A binder for this LysM domain-containing protein from Actinomycetota has to cover several kinds of chemistry at once. The site combines a helix bearing a tryptophan and small side chains, a strand with aliphatic residues, and loops rich in acids and prolines. Every pose and change in binding described here comes from structure prediction, not from experiment.

The target sequence is: MQQADATPTPEGQLTESVSVVVQPGDTLWGIASALAPESDPRALVDQLSDLAGGSQIQPGQQLVVPVHWLD

The binder is a nanobody, which starts as: QVQLVESGGGLVQAGGSLRLSCGASGTTLSSYNVGWYRQASGKQRELVASISGGGYTDYADSVKGRFTISRDNAKNTVYLQMNSLKPEDTAVYYCKAMRRGSGILIDYWGQGTQVTVSS

Here is the predicted structure of the unmutated complex.
Amino acid sequence: MQQADATPTPEGQLTESVSVVVQPGDTLWGIASALAPESDPRALVDQLSDLAGGSQIQPGQQLVVPVHWLD
Amino acid sequence: QVQLVESGGGLVQAGGSLRLSCGASGTTLSSYNVGWYRQASGKQRELVASISGGGYTDYADSVKGRFTISRDNAKNTVYLQMNSLKPEDTAVYYCKAMRRGSGILIDYWGQGTQVTVSS
Repeated sequence: MQQADATPTPEGQLTESVSVVVQPGDTLWGIASALAPESDPRALVDQLSDLAGGSQIQPGQQLVVPVHWLD
Repeated sequence: QVQLVESGGGLVQAGGSLRLSCGASGTTLSSYNVGWYRQASGKQRELVASISGGGYTDYADSVKGRFTISRDNAKNTVYLQMNSLKPEDTAVYYCKAMRRGSGILIDYWGQGTQVTVSS
């Protein structure tokens, strides 16, 4: 039975997400594989592409990735 | 203090082979995504190959079938075996290690090793 009240940490959003700042040469595959190293990255790549507005990512772009995608 | 150190670069004739090594101190690479990148003079840095902590690999189309990335966790080292080298593979090769930190993605870069392929 899942409790309905998801209690946030003191900062609310920080422990529920991972902030990624895209670096030169980064790919969504590389980012996905670093965020979830034990999983096949392909599914997370699709989610990251949707989050980023497409597979084109630019250095300096920030992605805020929900932690529940990674577990 | 985390350091990544590349080695194994040098001058090689076209058709030859080299093995690059990326060794780490101050951390254990076993859960990191580790990638090899290269930057030729006047060009943008590009991903060549990467390996996840779980062993999944990815390669640039230009090197598929010629280069192999591998991990030796006992030596805390990631390798790039480069076969059938071509002059267009000439570049500075860097390793990069990335892992999930607390609320942020953390990365480290090596200083690079020069690979020069003569015709």

Numbering runs sequentially along each chain, not by an antibody scheme. Edited residues belong to the binder, and the partners they touch belong to the target. Each mutant is built on the best design so far, the working design, and compared with it.

The first mutant is D58->E + L105->N + D107->Q. D58 rests on target W29, D107 grazes Q23, and L105 lies against V20, I31, A34 and L35 while pairing its backbone with S19. Under these edits, the interface is predicted to become far weaker. No reliable pose emerges. A polar amide probably suits that hydrophobic patch poorly, though no edit is isolated.

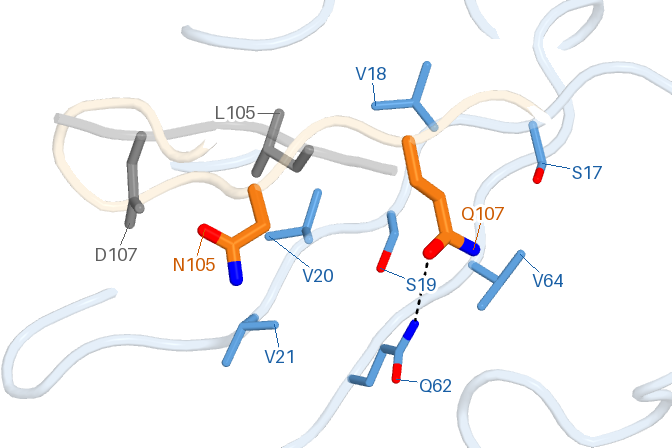
L105->N + D107->Q near target S17 to V21, with old side chains gray, new ones orange and target residues blue. In every panel, a dashed line is a polar contact in that particular model; some don't hold up in repeat predictions, and the text doesn't count them.

In Y56->F + R99->K, the CDR2 tyrosine contacts target W29, S39, D40 and P41, and the CDR3 arginine skims A34. These edits are expected to leave the complex about as stable, and are not kept. Both new residues retain the old contacts, suggesting that the ring at 56 matters more than its hydroxyl.

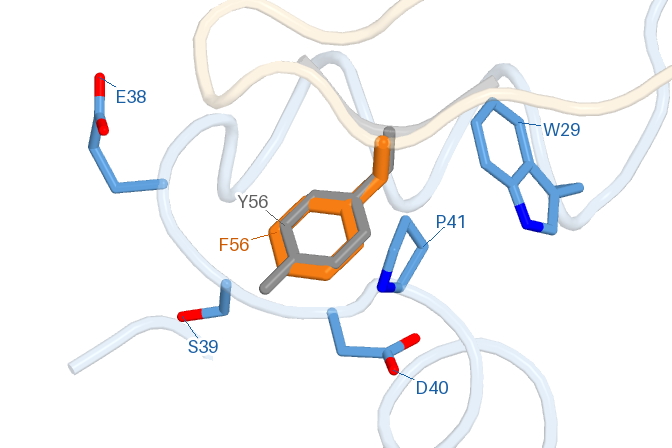
Y56->F among target W29 and E38 to P41.

G53->Y + T57->I alters two CDR2 residues, the glycine just reaching target P37 and E38 and the threonine just reaching W29. This form of the binder is predicted to grip far less tightly. Its placement is uncertain, perhaps because a ring cannot fit where glycine sat.

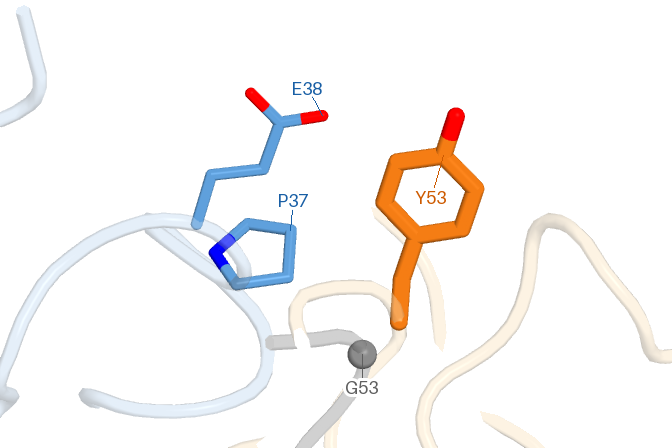
G53->Y beside target P37 and E38.

Next comes G54->H + D58->K + I104->A. G54 makes a backbone hydrogen bond with target P37, D58 meets W29, and I104 brushes V18 and S19. Predicted binding is much weaker, with no dependable pose. Histidine may disturb the backbone pairing, but either companion could contribute.

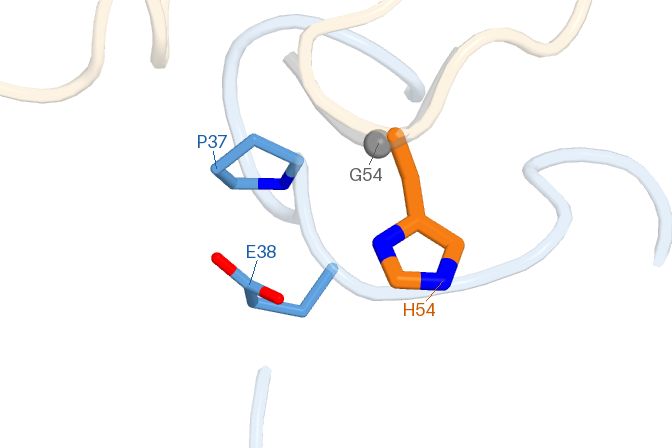
G54->H beside target P37 and E38.

In N33->V + R100->L, the CDR1 asparagine sits on target G30, S33 and A34 and hydrogen-bonds to S33, while the arginine lies along V18, L35 and L70. Grafting these edits onto the working design improves its predicted grip, and both are carried forward. V33 keeps the helix contacts without the hydrogen bond, and L100 keeps V18 and L35. Nonpolar side chains plausibly suit these surfaces, but the interface also shifts. Binder Y37 gains a hydrogen bond to the target G25 backbone, binder S50 meets W29, and binder D107 approaches the like-charged D26. Binder L105 loses its S19 bond and A34 contact.

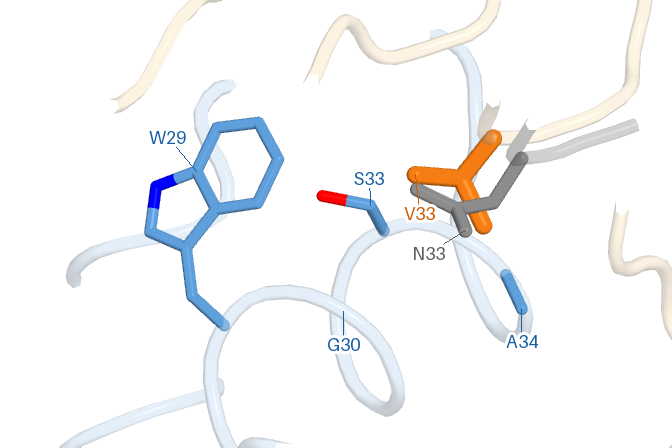
N33->V against target W29, G30, S33 and A34.

S50->Q + G54->S + Y56->D changes the serine on target W29, the glycine bonded to P37, and the ring between W29 and P41. Under these edits, the modelled interface becomes far weaker and has no settled arrangement. One likely cost is exchanging an aromatic ring for an acid near target D40.

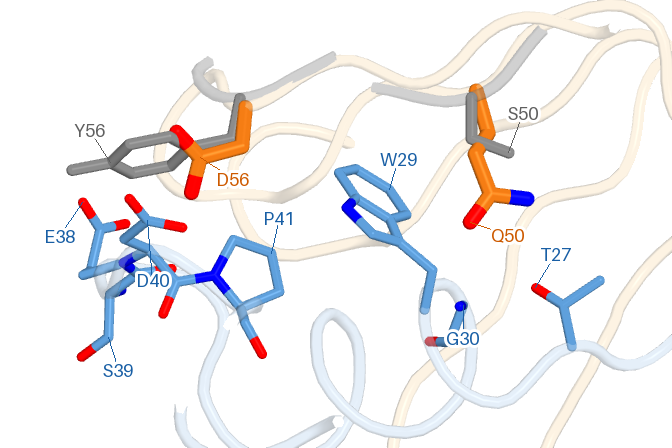
Y56->D + S50->Q, overlaid on the working design's pose, near target W29 and E38 to P41.

G54->V + Y56->F involves the same glycine and tyrosine. The pair is expected to weaken the complex greatly. V54 touches target E38 but loses the P37 bond, and F56 loses W29. Since phenylalanine was tolerated earlier, the branched valine is the likelier cause.

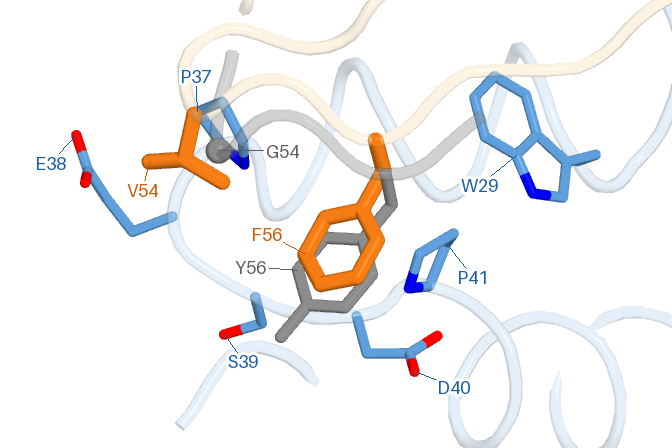
Y56->F + G54->V beside target W29 and P37 to P41.

In G53->R + G54->Y + T57->V, both glycines currently bond to the target P37 backbone, and T57 grazes W29. This form is predicted to hold the target far less tightly and finds no clear pose. Two bulky side chains may prevent so close an approach.

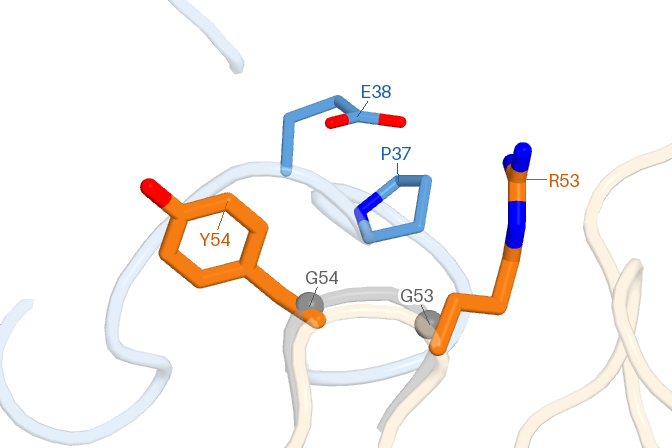
G54->Y + G53->R beside target P37 and E38.

G53->V + G101->T replaces one glycine bonded to target P37 and another, in CDR3, with no lasting partner. Computed binding is weaker. V53 leans on P37 without the hydrogen bond, while T101 stays clear of the target, so the loss probably arises at 53.

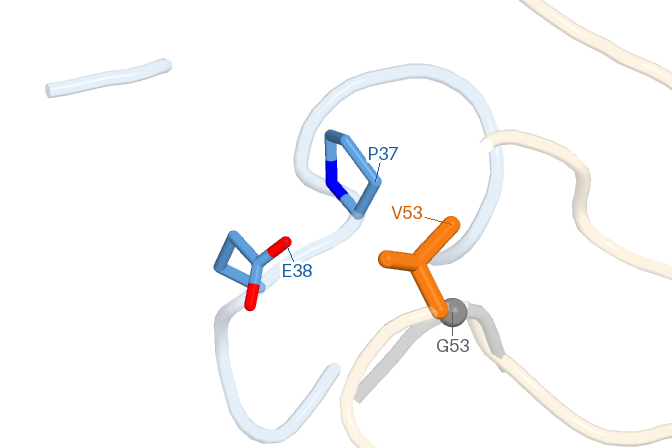
G53->V beside target P37 and E38.

In L100->G + G103->Y, the leucine covers target V18 and L35, and the glycine lightly touches V18 and S19. Adding these edits greatly loosens the predicted grip. G100 bonds to the A34 backbone, and Y103 meets E16 and S17 and pairs with the S19 backbone. These gains apparently fail to offset the lost hydrophobic cover or the added bulk.

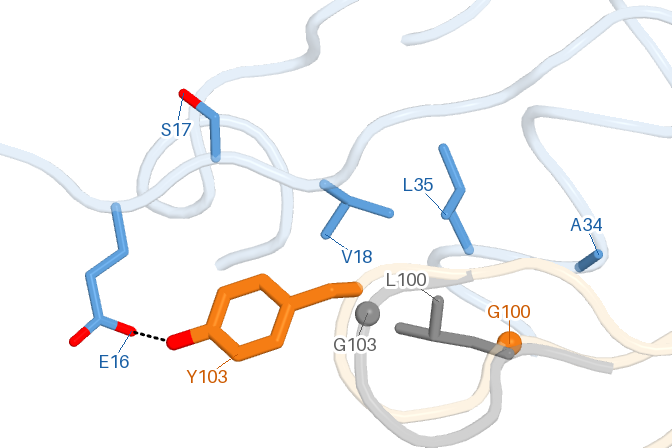
G103->Y + L100->G near target E16 to V18, A34 and L35.

G53->V + M98->A + L100->R changes residues touching target P37, G30 and A34, and V18 and L35, respectively. The interface is predicted to become far weaker, and no trustworthy pose results. Valine at 53 is already suspect, and shortening the methionine may leave a gap over the helix.

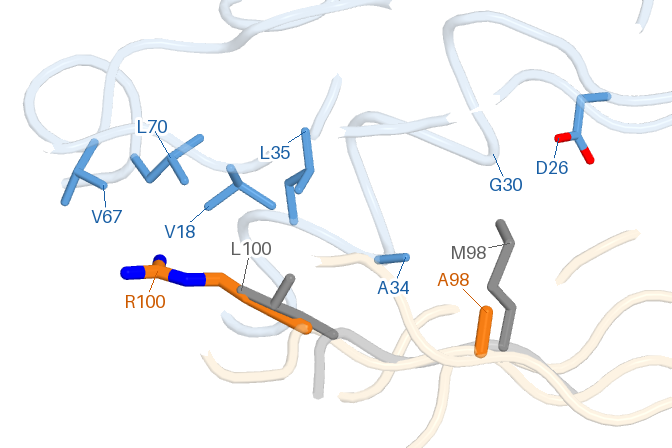
L100->R + M98->A near target V18, G30, A34 and L35.

In R99->S + D107->S, the arginine barely reaches target A34, and the aspartate lies near target D26. These edits are expected to strengthen the complex, and join the working design. S99 still skims A34, S107 has no regular partner, and binder M98 now also reaches I31. Relief of repulsion between the two acids is a plausible reason, although the edits are not tested separately.

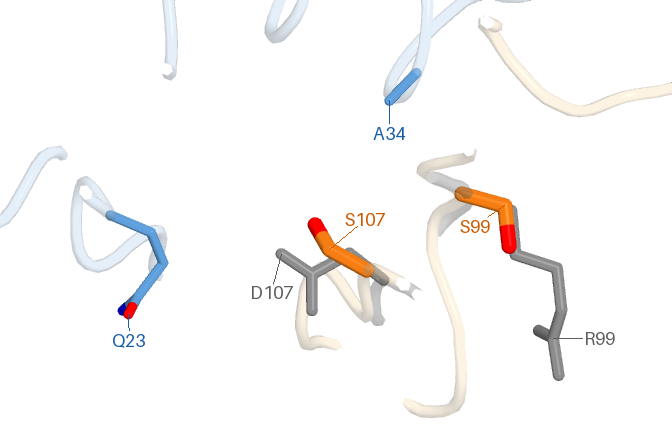
R99->S + D107->S near target Q23 and A34.

I51->L + S52->G + Y56->H alters three neighbors of target W29: I51 touches it lightly, S52 also grazes S33 and P37, and Y56 spans to P41. This form is predicted to grip far less tightly, with its position unresolved. A smaller, more polar ring and a more flexible loop could both contribute.

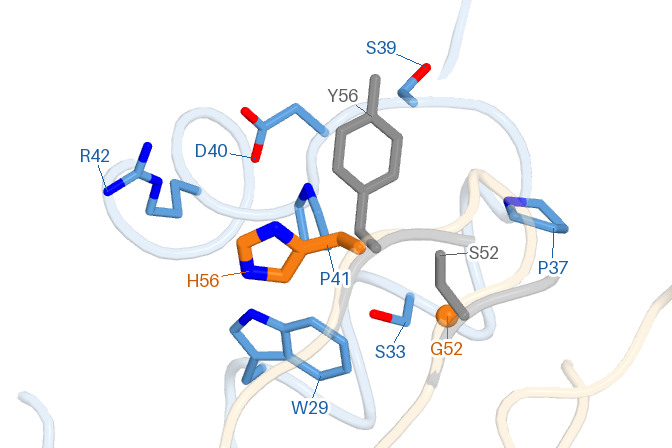
Y56->H + S52->G, overlaid on the working design's pose, near target W29, S33 and P37.

In G54->W + K96->A + S99->V, G54 bonds to target P37, K96 forms a salt bridge with D26, and S99 brushes A34. Modelled binding is much weaker and yields no convincing pose. Crowding at 54 or loss of the charge pair could each explain it.

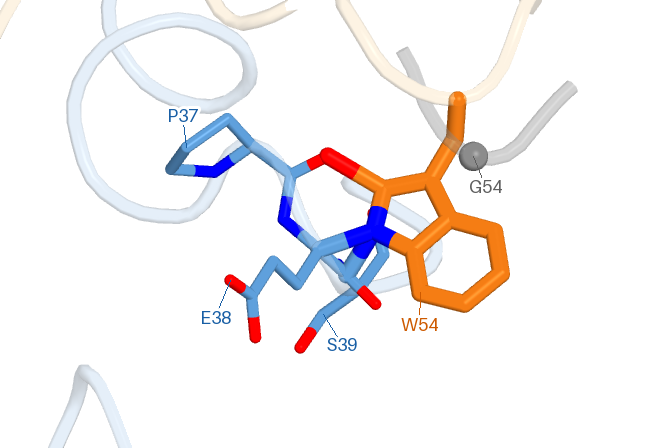
G54->W beside target P37 to S39.

S52->Y + G53->E + Y56->N changes two small residues at the fringe of target P37 and the tyrosine on W29. Grafting them in sharply loosens the predicted grip, leaving no firm pose. The ring at 56 is gone, and the new glutamate may be repelled by target E38.

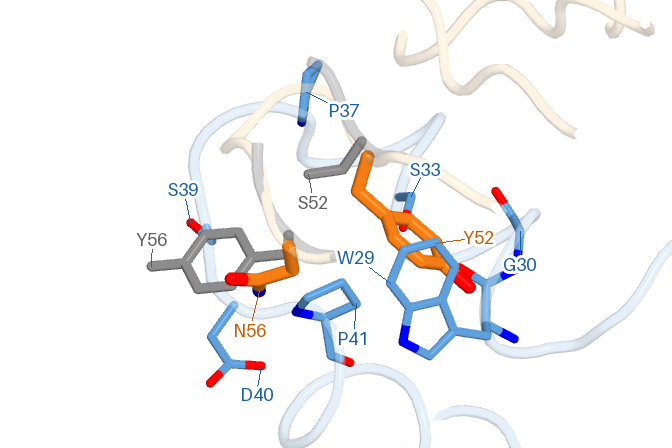
Y56->N + S52->Y, overlaid on the working design's pose, near target W29, S33 and P37.

In L100->R + G101->T + I104->G, the leucine now rests on target L35 alone, and the other two have no persistent contacts. Under these edits, the predicted interface becomes stronger, and all three are kept. R100 still lies on L35, presumably through its aliphatic stem, T101 remains free, and G104 grazes V18 and S19. Binder L105 regains A34, perhaps because glycine lets CDR3 settle differently, though the contacts do not single out a cause.

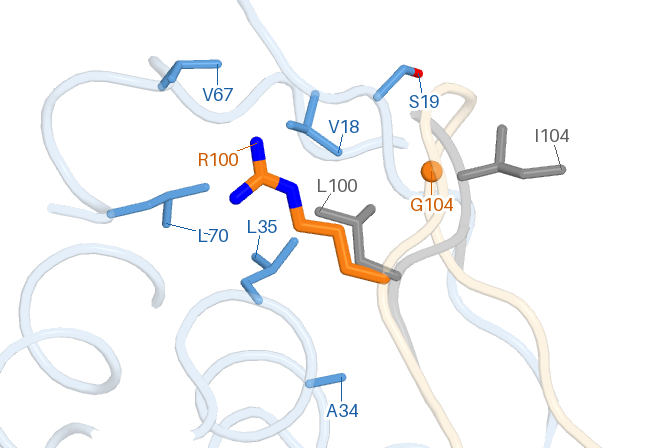
L100->R + I104->G near target V18, S19, A34 and L35.

G54->N + G103->Y replaces the glycines bonded to target P37 and brushing S19. The combination is expected to weaken the complex greatly. N54 touches E38 and hydrogen-bonds to the P37 and E38 backbone, while Y103 only skims S19. Those new bonds do not explain the loss, which may reflect the cost of replacing either glycine.

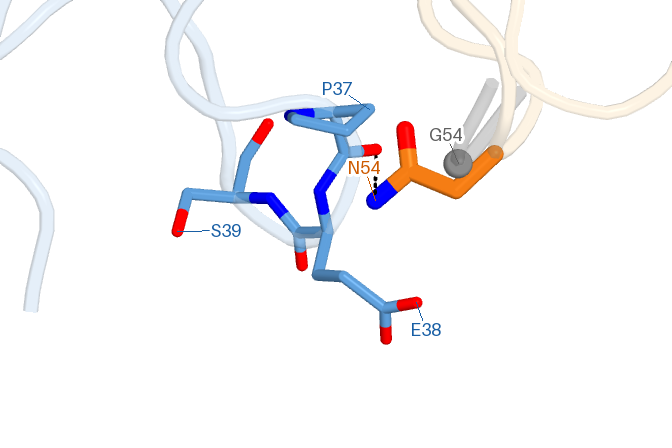
G54->N beside target P37 to S39.

In S52->L + R100->K, the serine lightly contacts target W29, S33 and P37, and the arginine lies on L35. This form is predicted to grip far less tightly and has no well-defined pose. Lysine preserves both charge and stem, so crowding by leucine seems likelier.

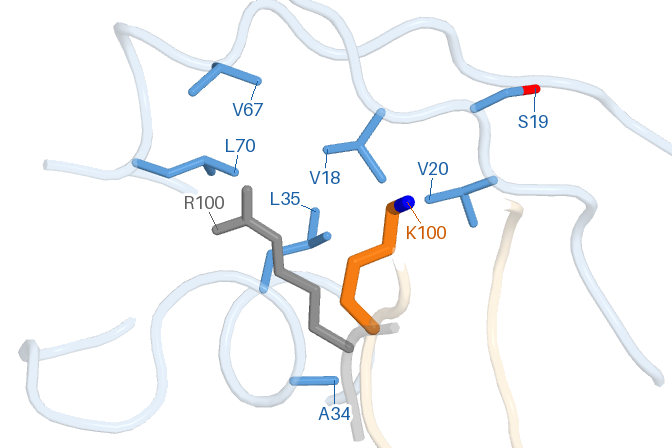
R100->K, overlaid on the working design's pose, near target V18, A34 and L35.

V33->R + G54->V alters the valine on target G30, S33 and A34 and the glycine bonded to P37. Predicted binding is far weaker, without a credible pose. Arginine may be too long for this close helix contact, but valine at 54 could suffice.

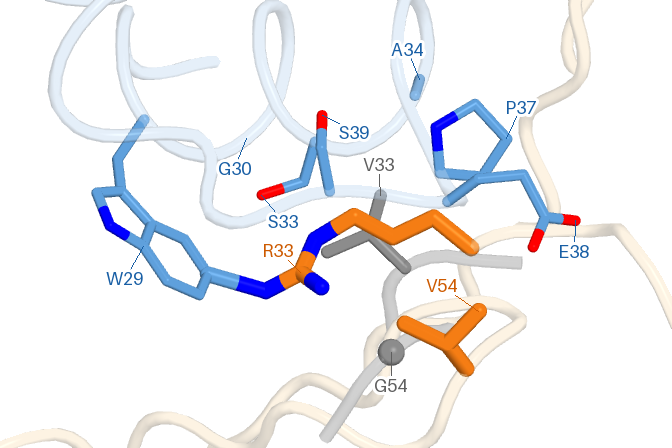
V33->R + G54->V near target W29, G30, S33, A34 and P37 to S39.

The best design overall carries N33->V + R99->S + G101->T + I104->G + D107->S, with position 100 back at arginine. It is predicted to bind far better than the start, through a confidently modelled interface.

Its sequence is: QVQLVESGGGLVQAGGSLRLSCGASGTTLSSYVVGWYRQASGKQRELVASISGGGYTDYADSVKGRFTISRDNAKNTVYLQMNSLKPEDTAVYYCKAMSRTSGGLISYWGQGTQVTVSS

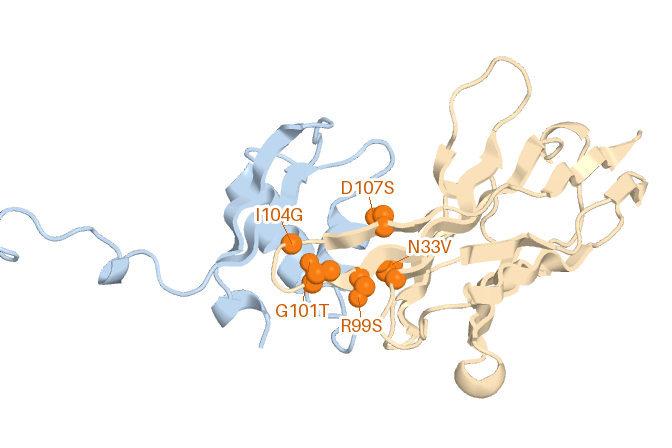
The final complex, with the target pale blue, the binder pale orange and side chains that differ from the start as orange spheres.

For this target, the predictions favor nonpolar cover of the helix and adjoining strand: a compact valine at binder position 33, methionine at 98, leucine at 105, and arginine or leucine at 100 on target L35. They favor tyrosine or phenylalanine at 56 between target W29 and P41, with binder S50 and D58 also against W29. Binder K96 pairs with target D26, binder Y37 bonds to the target G25 backbone, and a neutral residue at 107 appears preferable to an acid.

Glycine is favored at 53 and 54, where the binder's backbone approaches target P37, since every mutant replacing either is predicted to bind worse. Bulk at 52 or 103 and small or polar replacements for the ring at 56 are also best avoided. Because the edits always come in groups, each of these preferences remains an inference.